# Minibinder mutations at an arginine loop of thiamine-phosphate synthase

An arginine, next to an aspartate in a surface loop, marks this site on thiamine-phosphate synthase from Actinomycetes. Around it lie other loops and helices bearing both nonpolar and charged side chains.

Target sequence: MTTEPATGHIDWSLYLVTDPDLGGGPDQVPTIVDAAVRGGVSVVQLRDKSADPTEFTARAATLARSLAGRVPLFVNDRVGAAIDLGLHLHIGQDDMPYRQARALLPDHLMIGLSVENGEHLEAVARDLRDGVRPPDVLGIGPVEQTSTKPDAAAPLGIVGVRRLASLARDLGIPSVAIGHVGLTNAADLVRTGVDGLCTVSAVMSATDPQASATALHTIITRTRQEILP

Starting minibinder, 77 residues: MTAEEVLEILRRYPVSLTAAKDLLVYVMKRIGDKDSDEYQAAEAINERLSRHGSTNRARIEIVEEEIARLRERRGRR

In silico complex, binder last:
């Protein structure tokens, strides 16, 4: 199931993060993900906040089997499930510290890390100077306001995403934009220099997830061709 | 990865409730023996985190208390 990826060979172009509530329930997630991968999704993250650990691990195993190695699979927050199933891990700033997660996860498994500002990038840079293996991908966001909750991170906008993408590139770490990513802003986000776009609702709540993924993938490909020298 | 290694990580570092419970369930699965002191410690932490683990401080205090109980049992050998 788990692959031995060379991280420089991962296609980060269209990265789907699941949300069972948007997709009509956890039982629908494998069907939506399969359709999205057929449409051009190149990386998947299972995010299922309501699942208890045993439920999450079972759902992750089912999704991994359904994907059958077609694209890399990450799990959100669930370090135990990642180790148990040999899956890649994504963590945020309020989760386990990156260095600790890296120490626990087998070397062949990737870790993605959410970053929201320059201080987060500086912490990554300090880890790199200390000889710590960097995150395999950075999730830069949120692009736009995605919640009205009091503790929500301030949105970056296109300018903020461009700045953090440049810092990530200087560190040699791939980046994807996340937080209100869809058809209306995809082209602008590609132009920021990120290596990919990370989406949730544009695909998870779509009537036709395959068609939605295709539309996003087409915009990404077309925009990249327009900015090539 | 051993139960003691997981418990020490949870004691030393801020770990989210979701990640902590996930690790505890994983280590209980690895131990398997529900009568072992290590399994019972992990289970007690997991249950207490569900009720009282809303802050990092509370989670660390719970973990420290249960590690101390586990070490006391080992010290009686």
């Amino acid at each position: 199931m788990t692959t031995e990826p060379a991280t420089g060979h991962i296609d980060w172009s269209l990265y789907l993060v699941t949300d069972p509530d948007l997709g009509g329930g956890p039982d629908q997630v494998p069907t939506i993900v399969d359709a999205a991968v057929r449409g051009g999704v190149s990386v998947v993250q299972l995010r299922d906040k309501s699942a208890d650990p045993t439920e999450f691990t079972a759902r992750a195993a089912t999704l991994a089997r359904s994907l059958a190695g077609r694209v890399p699979l990450f799990v959100n927050d669930r370090v135990g499930a990642a180790i148990d199933l040999g899956l890649h891990l994504h963590i945020g700033q309020d989760d386990m510290p990156y260095r600790q997660a890296r120490a626990l996860l087998p070397d062949h498994l990737m870790i993605g890390l959410s970053v929201e500002n320059g201080e987060h990038l500086e912490a990554v840079a300090r880890d790199l100077r200390d000889g710590v293996r960097p995150p395999d991908v950075l999730g830069i966001g949120p692009v736009e306001q995605t919640s009205t909750k009091p503790d929500a991170a301030a949105p970056l906008g296109i300018v903020g995403v461009r700045r953090l993408a440049s810092l990530a590139r200087d560190l040699g770490i791939p980046s994807v934009a996340i937080g209100h990513v869809g058809l209306t802003n995809a082209a602008d986000l590609v132009r920021t220099g990120v290596d990919g776009l990370c989406t949730v609702s544009a695909v998870m709540s779509a009537t036709d997830p395959q068609a939605s993924a295709t539309a996003l993938h087409t915009i990404i490909t077309r925009t990249r061709q327009e900015i090539l020298p | 990865m051993t139960a003691e290694e997981v418990l020490e990580i949870l004691r030393r570092y801020p770990v989210s409730l979701t990640a902590a419970k996930d690790l505890l369930v994983y280590v209980m699965k690895r131990i398997g023996d529900k009568d072992s002191d290590e399994y019972q410690a992990a289970e007690a932490i997991n249950e207490r985190l569900s009720r009282h683990g809303s802050t990092n401080r509370a989670r660390i205090e719970i973990v420290e208390e249960e590690i101390a109980r586990l070490r006391e049992r080992r010290g009686r050998r």

All structures and outcomes here are computed predictions, so real binding may differ. Each variant is made from the reference, meaning the best design so far. Residues named below belong to the binder when numbered 29 or lower and to the target when numbered 49 or higher.

## D22→E/K29→R

In binder helix 2, D22 lies against target R78 and G80 and hydrogen bonds to the backbone of V79, G80 and A81, while K29 forms a salt bridge with D84. The predicted consequence for complex formation is a large loss.

The variant cannot be placed reliably on the target. Both mutations preserve charge, so side-chain geometry probably matters at one or both positions.

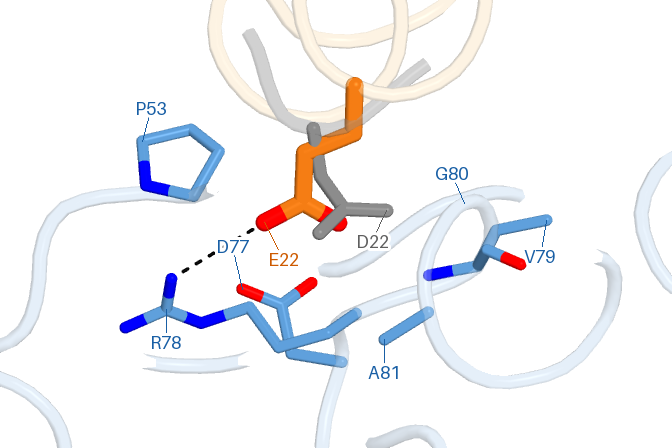
D22→E near target R78, V79, G80 and A81, with the old side chain gray, the new one orange and target residues blue. Dashes in these pictures mark polar contacts in a single prediction; the description keeps to bonds found in a majority of the models.

## T18→Q

T18, in helix 2, rests against target D77 and R78. For binding, the predicted result is a gain over the reference.

Q18 keeps only the R78 contact. Elsewhere, K21 and D22 now reach target P53, and M1 leaves I83. The longer, neutral side chain may let helix 2 settle more favorably against the loops. T18→Q is carried forward.

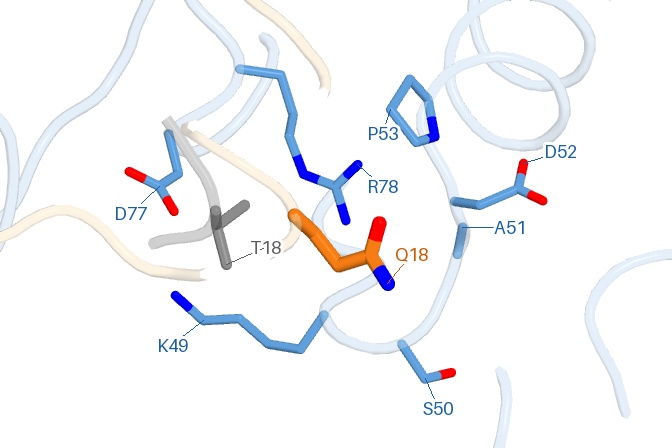
T18→Q beside target K49 to P53, D77 and R78.

## A19→N

A19, in helix 2, only grazes target D77. The computed verdict on asparagine is sharply reduced binding.

No dependable bound arrangement emerges. The space beside D77 may be too tight for a larger, polar group.

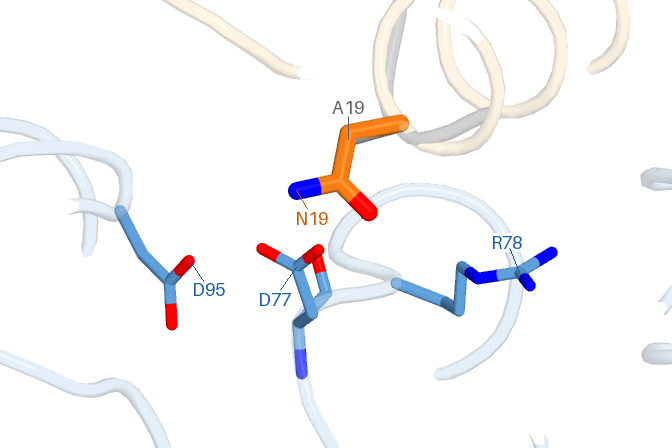
A19→N overlaid on the reference pose, with target D77, R78 and D95.

## V25→A

V25, in helix 2, sits against target P53. Relative to the reference, alanine is predicted to strongly disfavor complex formation.

A25 makes no lasting target contact. I9 shifts from target L104 to M96, Q18 gains A51, and Y26 loses D84. A methyl group is probably too short to cover the proline ring.

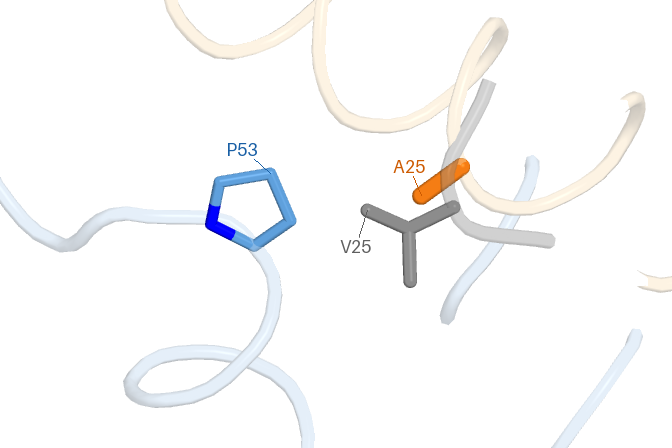
V25→A beside target P53.

## I9→Q

I9, in helix 1, contacts target Q100 and L104. Glutamine here brings a large loss in predicted complex formation.

The binder's position becomes uncertain. An amide is presumably a poor substitute for branched hydrocarbon beside the target's leucine.

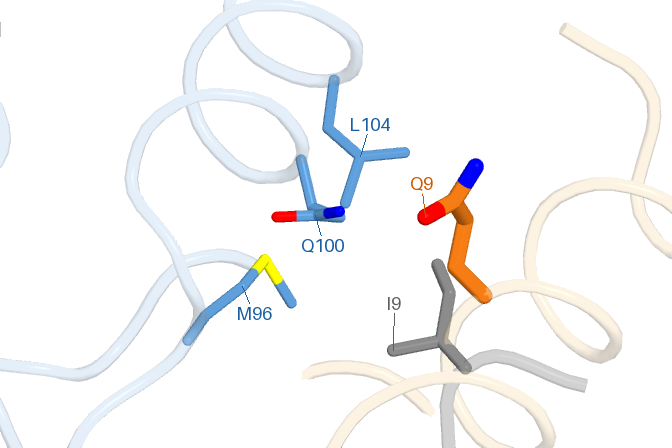
I9→Q with target M96, Q100 and L104.

## Q18→D/K21→Y

In helix 2, Q18 touches target R78 and K21 touches P53. When binding is modelled for this variant, it falls far below the reference.

There is no trustworthy pose to inspect. Aspartate could be repelled by target D52 and D77, or tyrosine could crowd P53, but the two effects cannot be separated.

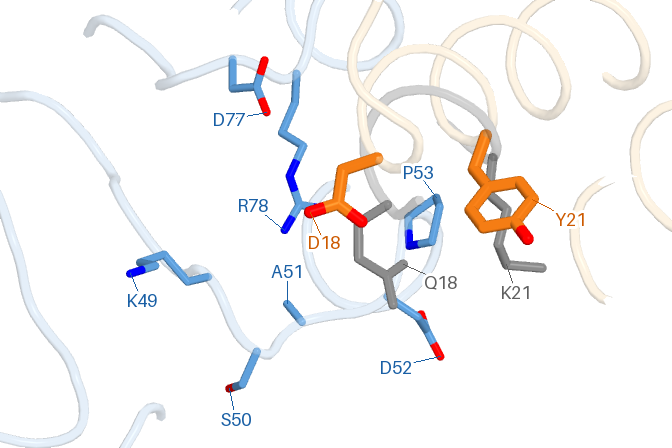
Q18→D/K21→Y with target D52, P53, D77 and R78.

## S16→A

S16, in the loop before helix 2, lightly brushes target D77. The verdict on alanine is reduced predicted binding.

A16 remains at the edge of D77, while Q18 gains A51, A19 gains D77 and Y26 loses D84. Removing the hydroxyl may cost a polar interaction with the aspartate.

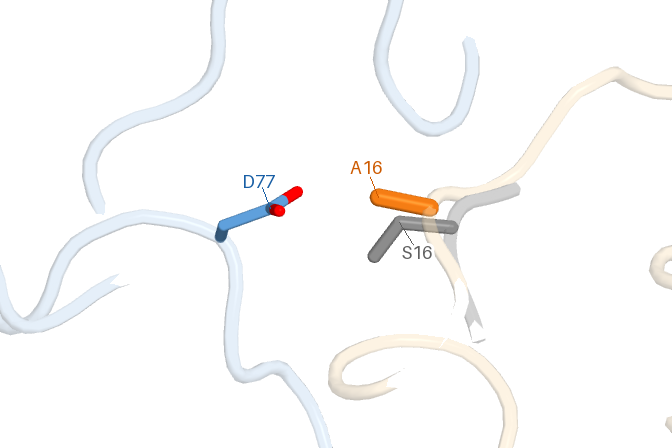
S16→A beside target D77.

## M1→F/Y13→Q

The N-terminal M1 touches target L104, and Y13, in the loop after helix 1, lies on P97 and Q100. Compared with the reference, the pair seems to strongly disfavor complex formation in the model.

F1 touches A103 and L104, and Q13 keeps both of the tyrosine's partners, so the contacts do not explain the drop. Losing an aromatic face against P97 is one possibility, though F1 could also be responsible.

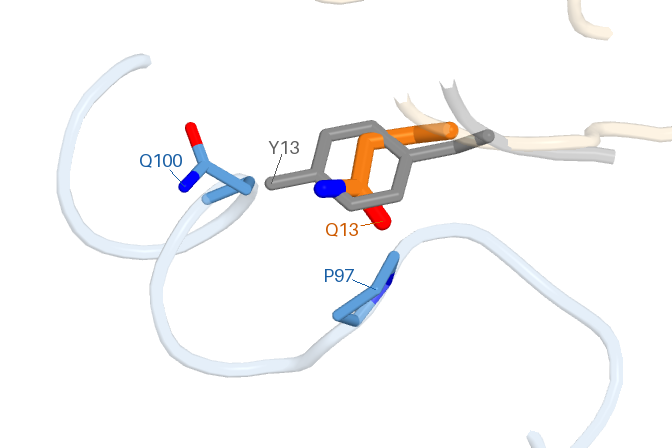
Y13→Q with target P97 and Q100.

## M1→E/Y26→R

M1 contacts target L104, while Y26, in helix 2, covers G80, I83 and D84. The expected effect on complex formation is a large loss.

No clear docking position is found. Both mutations put charge beside nonpolar target residues, which may outweigh any attraction between R26 and D84.

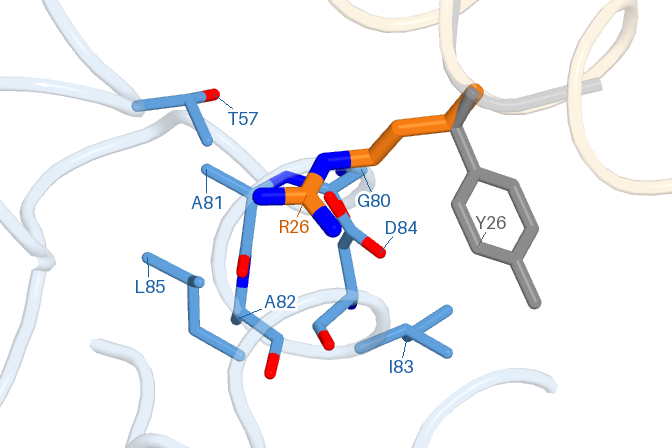
Y26→R overlaid on the reference pose, with target G80, I83 and D84.

## Q18→E

Q18 rests on target R78 from helix 2. With the similarly sized glutamate, the computed binding result is a loss relative to the reference.

E18 contacts A51 and D52 instead of R78, and Y26 loses D84. Despite the nearby arginine, the target's aspartates probably make this spot better suited to a neutral amide.

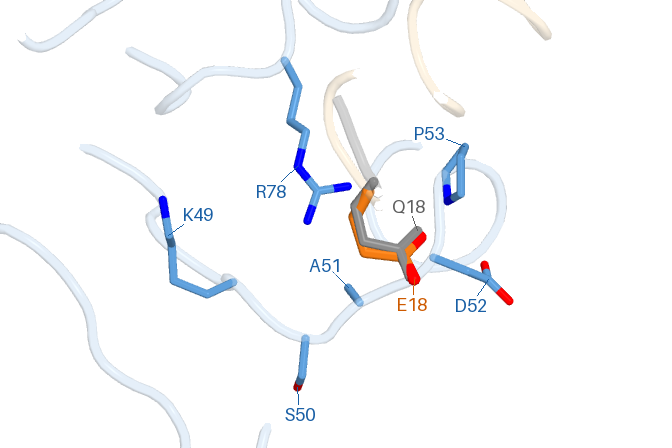
Q18→E with target A51, D52 and R78.

## Y13→R/Q18→S

Loop residue Y13 meets target P97 and Q100, and Q18 in helix 2 meets R78. The predicted verdict is greatly reduced binding.

The bound arrangement is unresolved. Arginine may replace the ring poorly, and serine may lack glutamine's reach, but neither is tested alone.

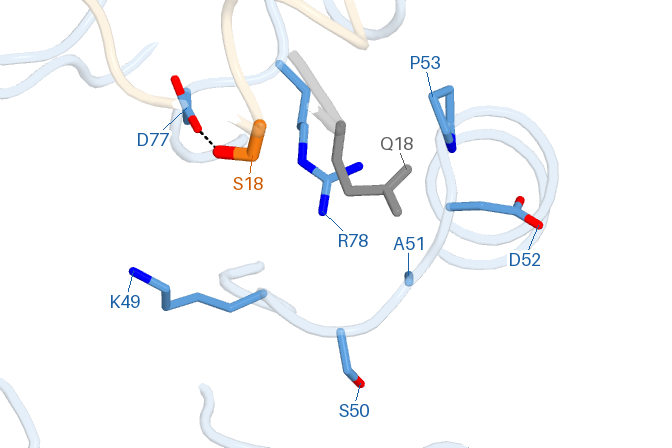
Q18→S with target A51, D52, D77 and R78.

## I9→T

I9 leans from helix 1 onto target Q100 and L104. Against the reference, threonine is expected to disfavor complex formation heavily.

The model gives no reliable placement. Threonine keeps the branching but is smaller and polar. Together with I9→Q, this suggests a need for hydrophobic bulk.

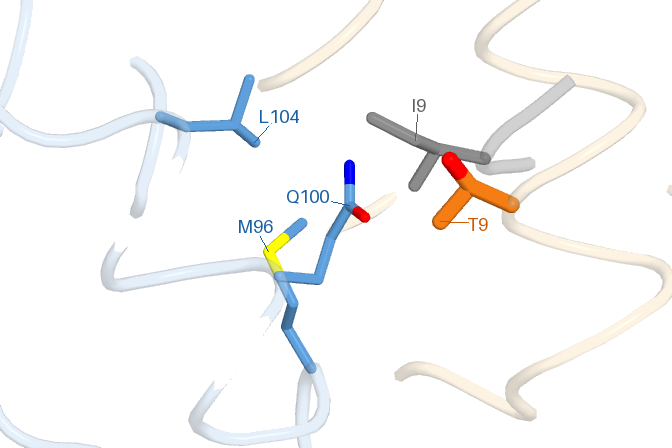
I9→T with target M96, Q100 and L104.

## M1→S/D22→L

M1 touches target L104, while D22 in helix 2 contacts P53, R78 and G80 and hydrogen bonds to the V79 to A81 backbone. The modelled consequence for complex formation is a large loss.

New contacts cannot be assigned with confidence. Leucine's side chain cannot accept hydrogen bonds, which is a plausible cause, although M1→S may contribute.

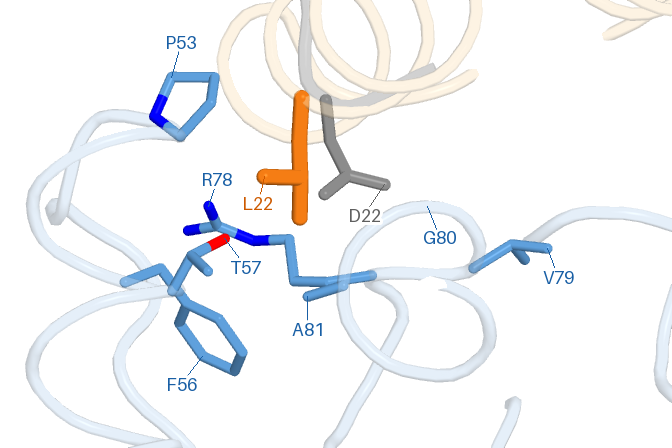
D22→L overlaid on the reference pose, with target P53 and R78 to A81.

## S16→E

Loop residue S16 has only marginal contact with target D77. Predicted binding for the glutamate variant comes out far below the reference.

No well-defined complex results. A longer, negative side chain probably crowds or repels D77, which would explain why it fares worse than alanine.

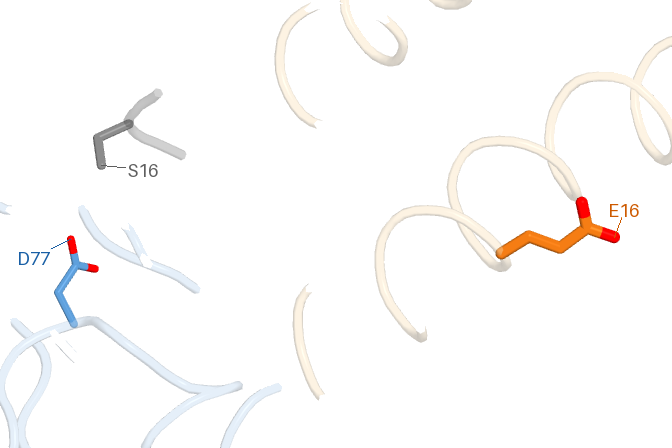
S16→E overlaid on the reference pose, beside target D77.

## D22→E/V25→M

Both helix 2 residues touch target P53, and D22 also engages R78 and the V79 to A81 backbone. The verdict from modelling is much weaker binding.

The variant's placement is unreliable. D22→E has now appeared in two poorly performing pairs, suggesting that glutamate is too long, but methionine could also fit badly against P53.

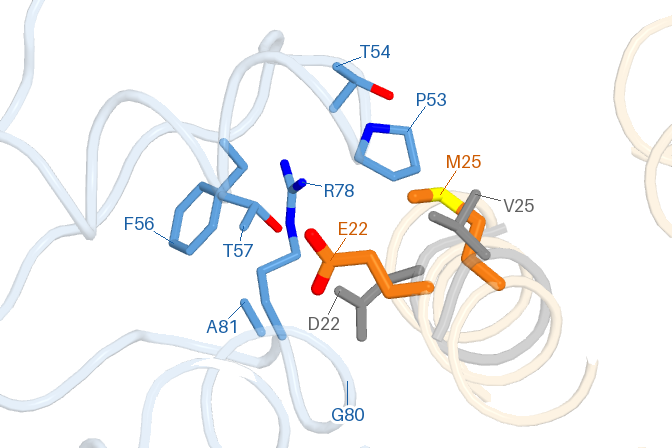
D22→E/V25→M with target P53, R78, G80 and A81.

## E5→R/Y26→L

E5, in helix 1, has no persistent target contact, while Y26 in helix 2 lies across G80, I83 and D84. Relative to the reference, the pair is predicted to strongly favor complex formation.

R5 reaches L104, and L26 keeps the tyrosine's partners. I9 gains M96, Q18 gains A51 and A19 gains D77. M1 leaves L104, and D22 loses P53 and its hydrogen bond to V79. Arginine's hydrocarbon stem may cover L104, and leucine may fit the target helix more snugly, but neither mutation can be credited alone. Both are carried forward.

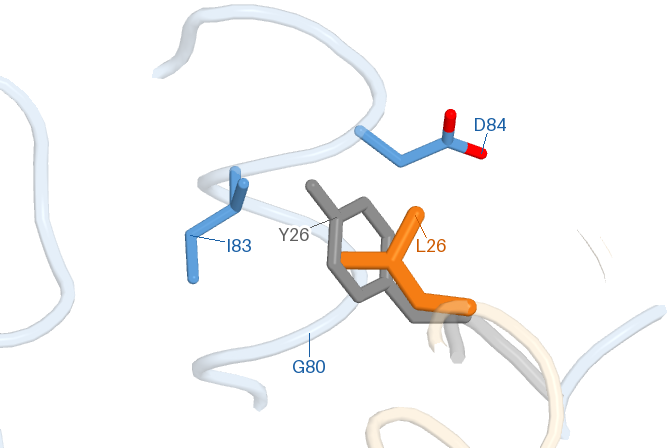
Y26→L with target G80, I83 and D84.

## E5→R/T18→Q/Y26→L and what the target wants

The best design overall combines these three mutations. It is predicted to bind far better than the starting design, and its interface is modelled with confidence.

Final sequence: MTAERVLEILRRYPVSLQAAKDLLVLVMKRIGDKDSDEYQAAEAINERLSRHGSTNRARIEIVEEEIARLRERRGRR

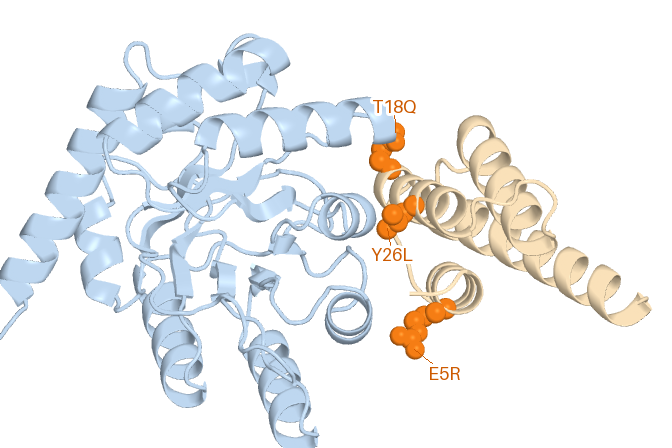
The final complex, with the target pale blue, the binder pale orange and the E5→R/T18→Q/Y26→L side chains as orange spheres.

The predictions favor a closely fitted polar center. In the final model, binder D22 forms a salt bridge with target R78, S16 hydrogen bonds to D77, and the small A19 sits against that same aspartate. Position 18 does best with a long, neutral glutamine, which spans A51, D52 and R78.

Around this center, the predictions favor nonpolar contact. Binder I9 supplies hydrophobic bulk at target M96, Q100 and L104, flanked by V15 on M96 and R5 on L104. Y13 lies on P97 and hydrogen bonds to Q100. Along helix 2, V25 and K21 cover P53, L26 meets G80 and I83, and the positive K29 pairs with D84.

Single mutations argue against polar residues at 9, acids at 16 or 18, losing the hydroxyl at 16, asparagine at 19 and shrinking 25. Replacing D22 or Y13, or putting a charge at 26, also looks unfavorable in the predictions, though that evidence comes only from paired mutations.